The target is an Rrf2 family transcriptional regulator from Burkholderiales. Its binding site has a helical face, with hydrophobic residues (V27, M42, V45, A46) among polar and charged ones (K38, N39, K43, D47, H50). Beside it lie strand residues T56, V57 and V64 and a loop carrying R58, G59 and R60.

Target sequence: MRLADYTDYALRVLLYCARCDDRLVTVAEIAEQQGLAKNHVMKIVADLAHAGLLETVRGRSGGVRLMRPAREIRVGDVVRLGETDLRLTECFDERSNACKLSPECRLRGVFARALHAFFGVLDAITLAELAGVATRQTKTPNEPAPA

The starting binder has 94 residues and meets the site through helix 1, the end of helix 2 and the following loop.

Starting sequence: GGEEERKEIDQAFLMIYMALEDILAKSEEEPDSPAKRILKAQARKVMKEMENVDFTEKMVKKFAKKEKKLLKGLALFLEDEEAFMKFMKEVFGQ

Computed backbone of the complex, before any changes:
Amino acid sequence: MRLADYTDYALRVLLYCARCDDRLVTVAEIAEQQGLAKNHVMKIVADLAHAGLLETVRGRSGGVRLMRPAREIRVGDVVRLGETDLRLTECFDERSNACKLSPECRLRGVFARALHAFFGVLDAITLAELAGVATRQTKTPNEPAPA
Amino acid sequence: GGEEERKEIDQAFLMIYMALEDILAKSEEEPDSPAKRILKAQARKVMKEMENVDFTEKMVKKFAKKEKKLLKGLALFLEDEEAFMKFMKEVFGQ
């Protein structure tokens, strides 16, 4: 299985921004550091800003940074943004009355379980964890309350 | 010239592209209409052009002019549809 190039590059852009903390970075810096074409980075940044994952700041000293803390962005959310064709059958559109008893129905059920396991892993991983940003959060059910 | 000028050109491209996306978003808040479809189509056309050219000072100037015209188009679209239609035909020619 191979992720779309867009999804891979979107993750690379986000991980770079996460490692830069709250510093504003430019399209040029991202493109150079990630080995991507500037047109590609421009489009990715624009899409991610529209999705509420990046903030763009206008002006001479402007740039790009994460819109939300890296610890609040799940890897699975980014993958879902880029992988629009992960639906396996029309049956999911009909709220999955998977009542067909053919071998094709059983195979689709196996793939549905595999897809759930795939996102089960990705949804448990934050951008901060993946970027190596120092947030030593324990797996408590409660967030620390802000002051 | 050099690297600092190149970075300014690249940032200008991003800002123009984002401004065009903002035009699309603001137009989407309005009911469907022929004027809305014209504005959206022209903004998308410019964005697609930007996705397929080199980042040069010449191109920044070209797209900055188109951005300004589309921003005026948005303002007219929101306030005076007849003026909008005349403006878009005159400016973008189709």
């Amino acid at each position: 299985m191979r992720l779309a190039d867009y999804t891979d590059y979107a993750l690379r852009v986000l991980l770079y921004c996460a490692r830069c903390d709250d510093r504003l970075v430019t399209v040029a810096e991202i493109a150079e550091q990630q080995g991507l074409a500037k047109n590609h980075v421009m489009k990715i940044v624009a899409d991610l800003a529209h999705a509420g994952l990046l903030e763009t700041v206008r002006g001479r000293s402007g740039g790009v940074r994460l819109m939300r803390p890296a610890r609040e962005i799940r890897v699975g959310d980014v993958v879902r943004l880029g992988e629009t064709d992960l639906r396996l059958t029309e049956c999911f559109d009909e709220r999955s009355n998977a009542c067909k008893l053919s071998p094709e129905c059983r195979l689709r059920g196996v793939f549905a379980r595999a897809l759930h396991a795939f996102f089960g892993v990705l949804d448990a991983i934050t951008l901060a964890e993946l970027a190596g940003v120092a947030t030593r959060q324990t797996k408590t059910p409660n967030e620390p309350a802000p002051a | 010239g050099g690297e600092e000028e190149r970075k300014e050109i690249d940032q200008a491209f991003l800002m123009i592209y984002m401004a065009l996306e903002d035009i699309l978003a603001k137009s989407e808040e309005e009911p469907d209409s022929p004027a809305k479809r014209i504005l959206k189509a022209q903004a998308r056309k410019v964005m697609k052009e930007m996705e397929n050219v080199d980042f040069t000072e010449k191109m920044v100037k070209k797209f900055a002019k188109k951005e300004k015209k589309l921003l005026k188009g948005l303002a007219l679209f929101l306030e005076d549809e007849e003026a909008f239609m005349k403006f878009m035909k005159e400016v973008f020619g189709q």

However plausible they look, all structures and binding effects here are computed, not measured. Each trial makes replacements in the binder and is compared with the reference, the best design up to that point.

## Trial 1: E67→Q

Is the E67→Q variant predicted to bind worse than the reference? Yes, it is worse. Binder E67, in helix 3, has no steady contact with the target, yet removing its charge leaves the complex without a reliable pose. The contacts do not explain this loss.

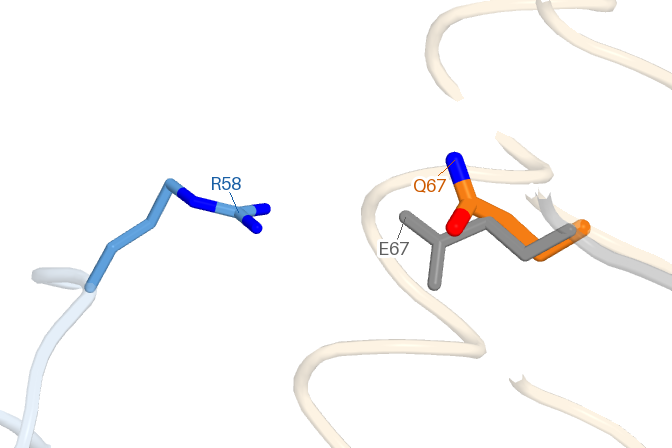
E67→Q laid onto the earlier pose, with the old side chain gray, the new one orange and target R58 blue. The close-ups each come from a single predicted structure, whose polar contacts are dashed; some don't hold up in repeat predictions, and the text doesn't count them.

## Trial 2: L14→V

Say we engineer L14→V into the binder: is the prediction a gain, a loss or no real change? A loss. L14, in helix 1, rests against target V27 and V45, while the variant cannot be placed with confidence. Valine is shorter and less suited to helices, so it probably fills this hydrophobic patch less well.

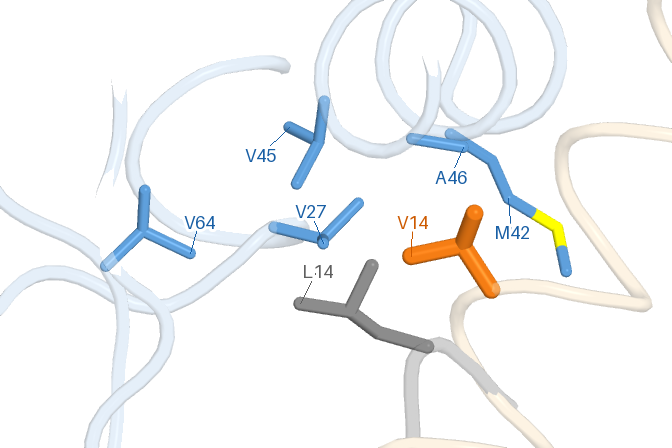
L14→V with target V27, M42, V45, A46 and V64.

## Trial 3: E3→D + F55→Y

How does E3→D + F55→Y compare with the reference in predicted affinity? It falls far short. Binder E3, in helix 1, sits near the like-charged target E32, and loop residue F55 nestles against target K38, N39 and M42. The variant has no dependable pose. Tyrosine's hydroxyl may fit poorly there, but the two effects cannot be separated.

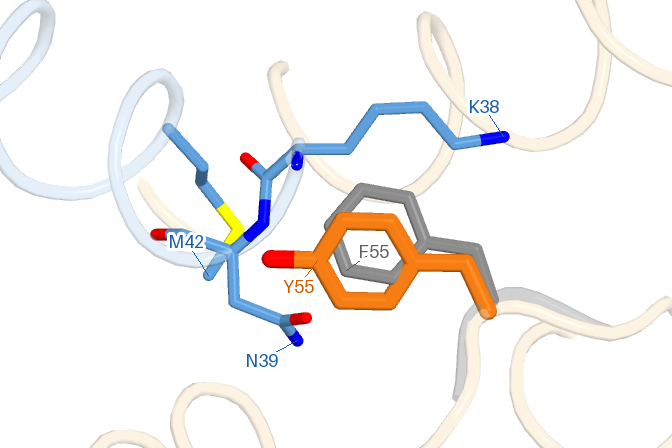
F55→Y laid onto the earlier pose, with target K38, N39 and M42.

## Trial 4: M15→A

Does M15→A reduce the binder's modelled hold on the target? Yes, the hold is reduced. M15, in helix 1, lies against target R58, and with alanine the placement becomes uncertain. Arginine has a hydrocarbon stem beneath its charge, which a long methionine can cover and a lone methyl group probably cannot.

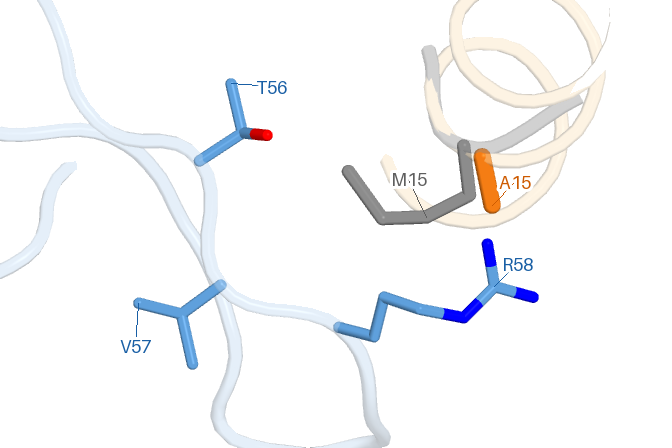
M15→A laid onto the earlier pose, with target T56, V57 and R58.

## Trial 5: E21→R

Would E21→R be expected to hurt the binder's grip? No, it would improve it greatly. E21, in helix 1, touches target A46 but holds a negative charge near target D47. Arginine keeps the A46 contact, forms a salt bridge with D47 and hydrogen-bonds to target H50, lying against both. Turning repulsion into attraction likely accounts for much of the gain. This variant becomes the reference.

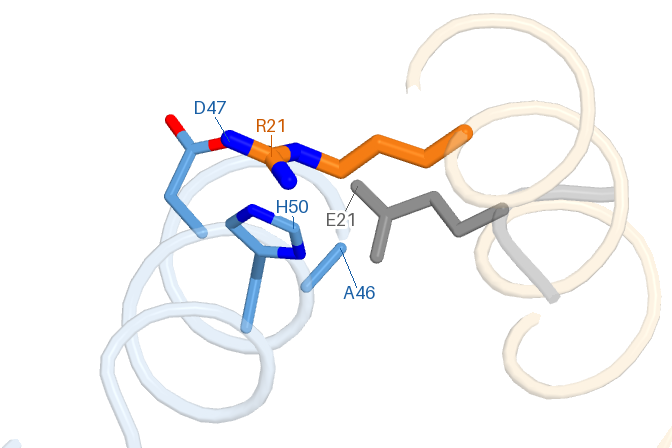
E21→R with target A46, D47 and H50.

## Trial 6: V53→M

Is V53→M predicted to bind worse than the reference? Yes, far worse. Binder loop residue V53 makes a backbone hydrogen bond to target N39, whereas methionine only grazes that residue. Since the bond uses the main chain, the side chain may act indirectly, by altering the loop's shape.

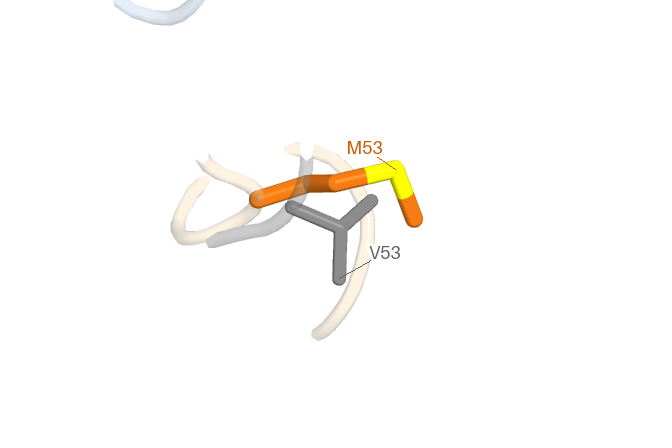
Close-up of V53→M, with no target residue near enough to be drawn.

## Trial 7: F55→H

Say we put F55→H into the loop: gain, loss or no real change in computed binding? A loss. Histidine still touches target K38 and hydrogen-bonds to N39, but gives up phenylalanine's packing against N39 and M42. Binder M50 also loses its backbone bond to N39, and although binder D10 gains contact with K38, binder R6 now brings a like charge near that lysine. One new hydrogen bond apparently cannot repay these costs.

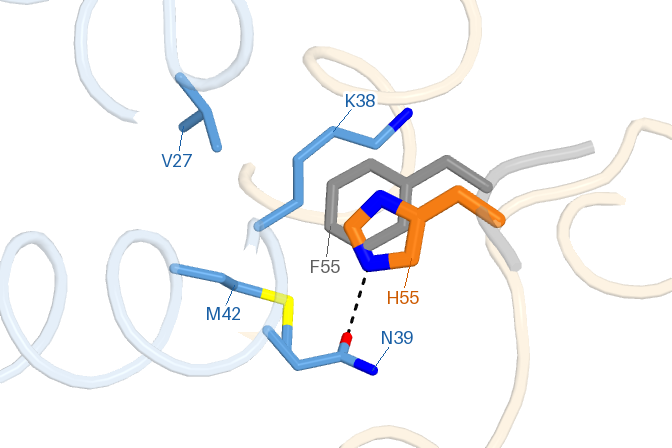
F55→H with target V27, K38, N39 and M42.

## Trial 8: V53→L

How does the predicted affinity of V53→L compare with that of the reference? It falls well below it. Valine's backbone bond to target N39 gives way to a complex with no trustworthy pose. Leucine, like methionine, is hydrophobic, so that property alone is evidently not enough at this loop position.

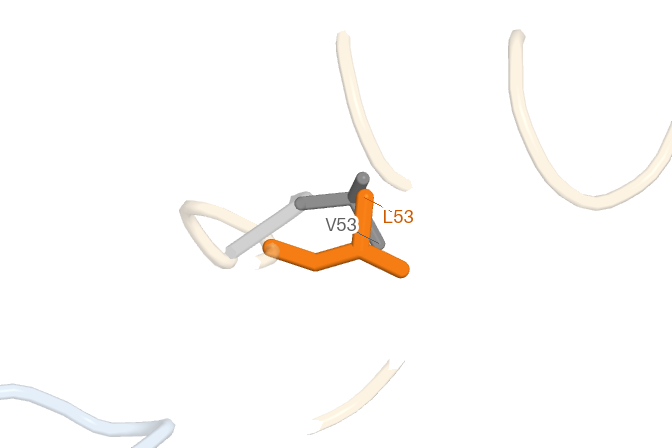
Close-up of V53→L, with no target residue near enough to be drawn.

## Trial 9: V53→R

Does V53→R loosen the modelled hold? No, the hold is about the same. Arginine preserves the backbone bond to target N39, so bulk alone cannot explain the methionine and leucine results. Keeping that bond seems to matter, though the contacts do not reveal why arginine allows it. The reference retains valine.

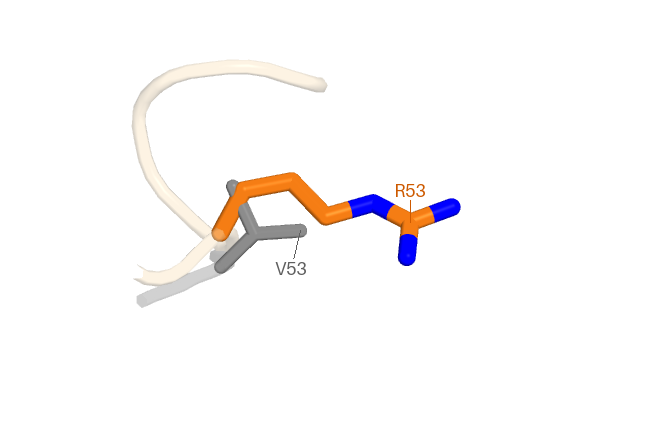
Close-up of V53→R, with no target residue near enough to be drawn.

## Trial 10: R21→E + E51→L

Would R21→E + E51→L hurt the predicted grip? Yes, it would weaken it severely. In the reference, R21 pairs with target D47 and H50, while E51, in helix 2, touches target K43 and bonds to N39 through the backbone. The variant has no reliable pose. Given trial 5, restoring the acid near D47 could suffice for the loss, so leucine's share is unknown.

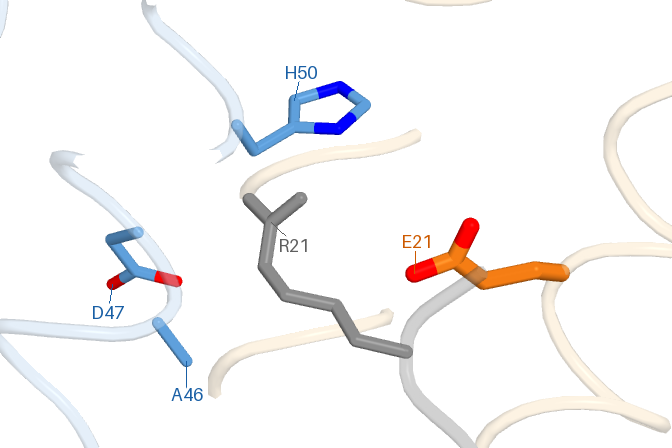
R21→E laid onto the earlier pose, with target A46, D47 and H50.

## Trial 11: E51→Q

Is E51→Q worse at binding the target in the prediction? No, it is roughly equivalent. Glutamine keeps the backbone bond to target N39 and loses the contact with K43, while binder M50 gains one with target M42. It has glutamate's length without its charge, which suggests the charge is dispensable here. The reference keeps E51.

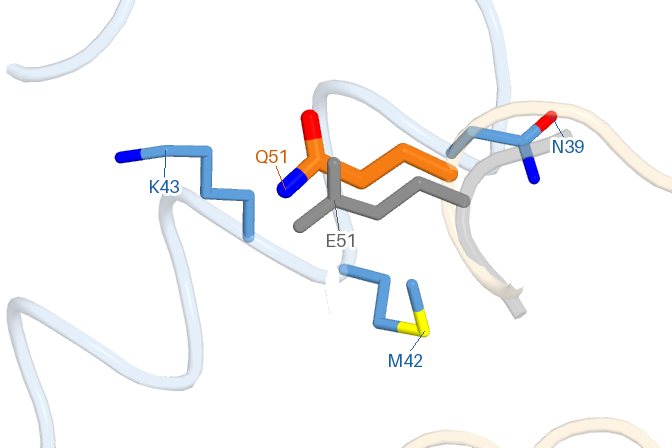
E51→Q with target N39, M42 and K43.

## Trial 12: E51→Y

Suppose we introduce E51→Y: should we expect a gain, a loss or no real change in binding? A large loss. Where glutamate engages target N39 and K43, tyrosine yields no convincing placement. A broad, rigid ring may be hard to accommodate where a slender, flexible side chain fits.

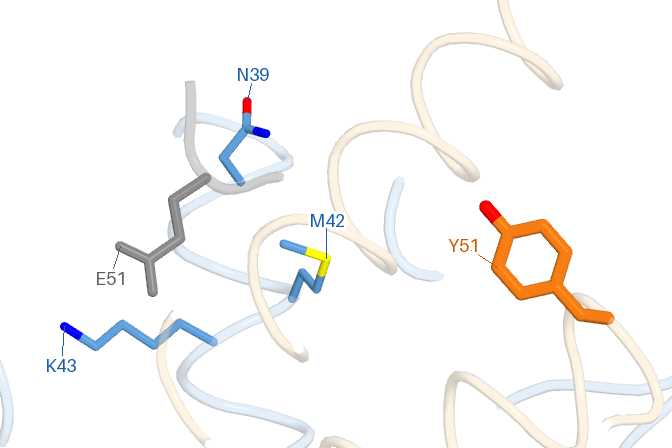
E51→Y laid onto the earlier pose, with target N39, M42 and K43.

## Trial 13: E51→N

How does E51→N compare with the reference in computed affinity? It falls far behind. Asparagine keeps the backbone bond to target N39 and loses the K43 contact, but so does glutamine, so those changes do not explain the result. Asparagine's shorter reach or lower helix propensity may be responsible.

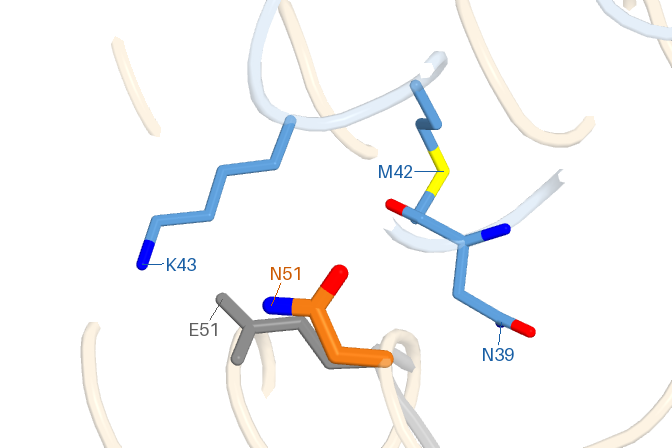
E51→N with target N39, M42 and K43.

## Trial 14: M50→Y

Does M50→Y reduce the predicted hold on the target? Yes, sharply. M50, in helix 2, makes a backbone hydrogen bond to target N39, and the tyrosine variant cannot be confidently positioned. The ring might disturb how the end of this helix settles against N39.

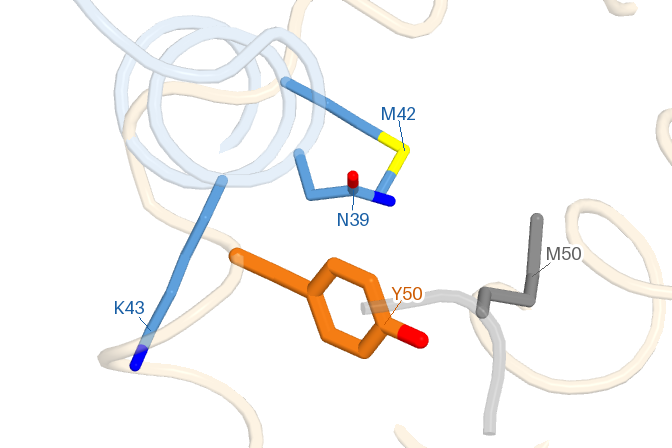
M50→Y laid onto the earlier pose, with target N39, M42 and K43.

## Trial 15: Q11→E + F55→L

Would Q11→E + F55→L be expected to hurt the grip? No, it would improve it. Q11, in helix 1, touches target G63 and hydrogen-bonds to the backbone of V57 and G63. Glutamate instead lies against target R58 and bonds to the backbone of G59, while leucine at 55 keeps phenylalanine's three partners.

Binder K7 gains bonds to the backbone of target G59, R60 and G62, although binder L14, Y17 and M18 lose contact with target V27, A46 and A49, respectively. An acid plausibly suits this arginine-bearing loop, but this trial alone cannot divide the credit. Both replacements enter the reference.

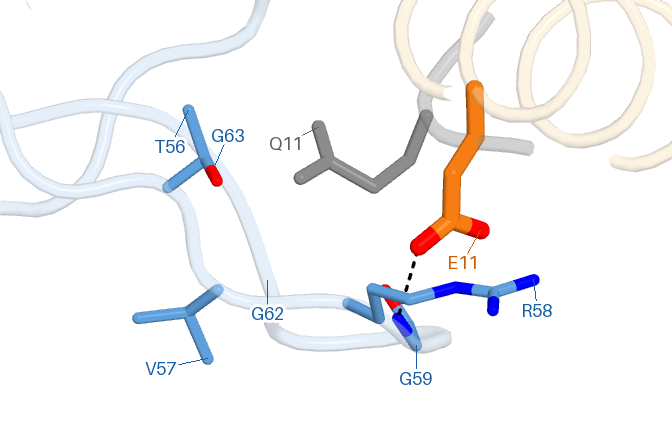
Q11→E with target T56, V57, R58, G59, G62 and G63.

## Trial 16: L55→F

Is L55→F predicted to bind worse than the reference? No, it is better. Both side chains touch target K38, N39 and M42, but the aromatic ring may fill the space more fully. Binder Y17 and R21 regain contact with target A46, and R21 its hydrogen bond to H50. Meanwhile binder K7 loses its bond to target G59, and binder D10 and M47 lose contact with target M42 and K43, respectively.

This becomes the reference. It differs from the trial 5 design only by Q11→E, so that replacement is favorable on its own.

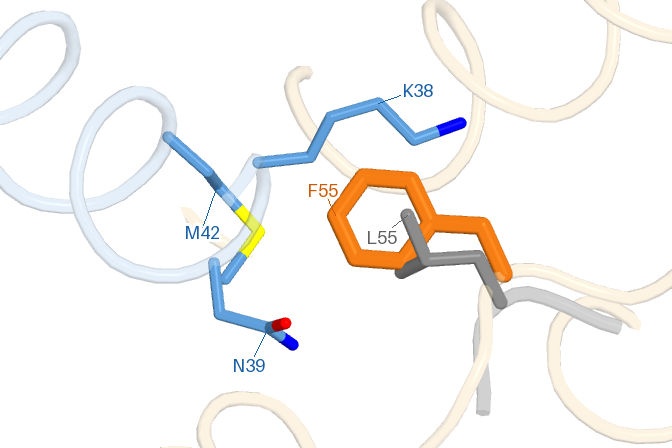
L55→F with target K38, N39 and M42.

## Trial 17: E51→V

Say we make E51→V: is the forecast for binding a gain, a loss or no real change? A large loss. Glutamate again contacts target N39 and K43, whereas valine leaves the pose unresolved. Like asparagine, valine is short and a weaker helix former, consistent with a preference here for the shape that glutamate and glutamine share.

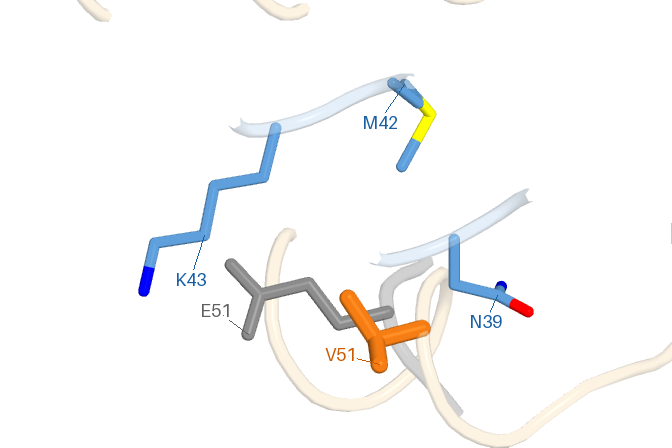
E51→V laid onto the earlier pose, with target N39, M42 and K43.

## The resulting design

The best design overall comes from trial 16 and carries Q11→E + E21→R. It has a confidently modelled interface and is predicted to bind far better than the start.

Final sequence: GGEEERKEIDEAFLMIYMALRDILAKSEEEPDSPAKRILKAQARKVMKEMENVDFTEKMVKKFAKKEKKLLKGLALFLEDEEAFMKFMKEVFGQ

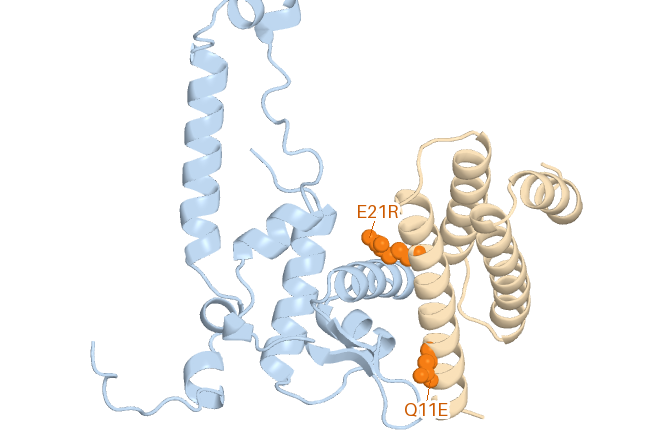
The whole final complex, with the target pale blue, the binder pale orange and the side chains that differ from the start as orange spheres.

## What this target wants

The predictions favor a hydrophobic center with charges matched to the target around it. Binder F13, L14, Y17 and M18 together cover target M42, V45 and A46, and M15 reaches T56 and R58. Shortening L14 or M15 is unfavorable. Arginine at binder position 21 suits target D47 and H50, and glutamate at 11 suits the R58–G59 loop. Binder E4 and D10, neither tested, form salt bridges with target R60 and K38.

Around target N39, the predictions favor preserving the backbone bonds from binder positions 50, 51 and 53. That means methionine over tyrosine at 50, glutamate or glutamine at 51, and valine or arginine at 53. At 55, phenylalanine is preferred to leucine or histidine. They argue against an acid facing target D47, against tyrosine, asparagine or valine at 51, and against methionine or leucine at 53. Even a residue with no steady target contact, such as binder E67, may not be free to change.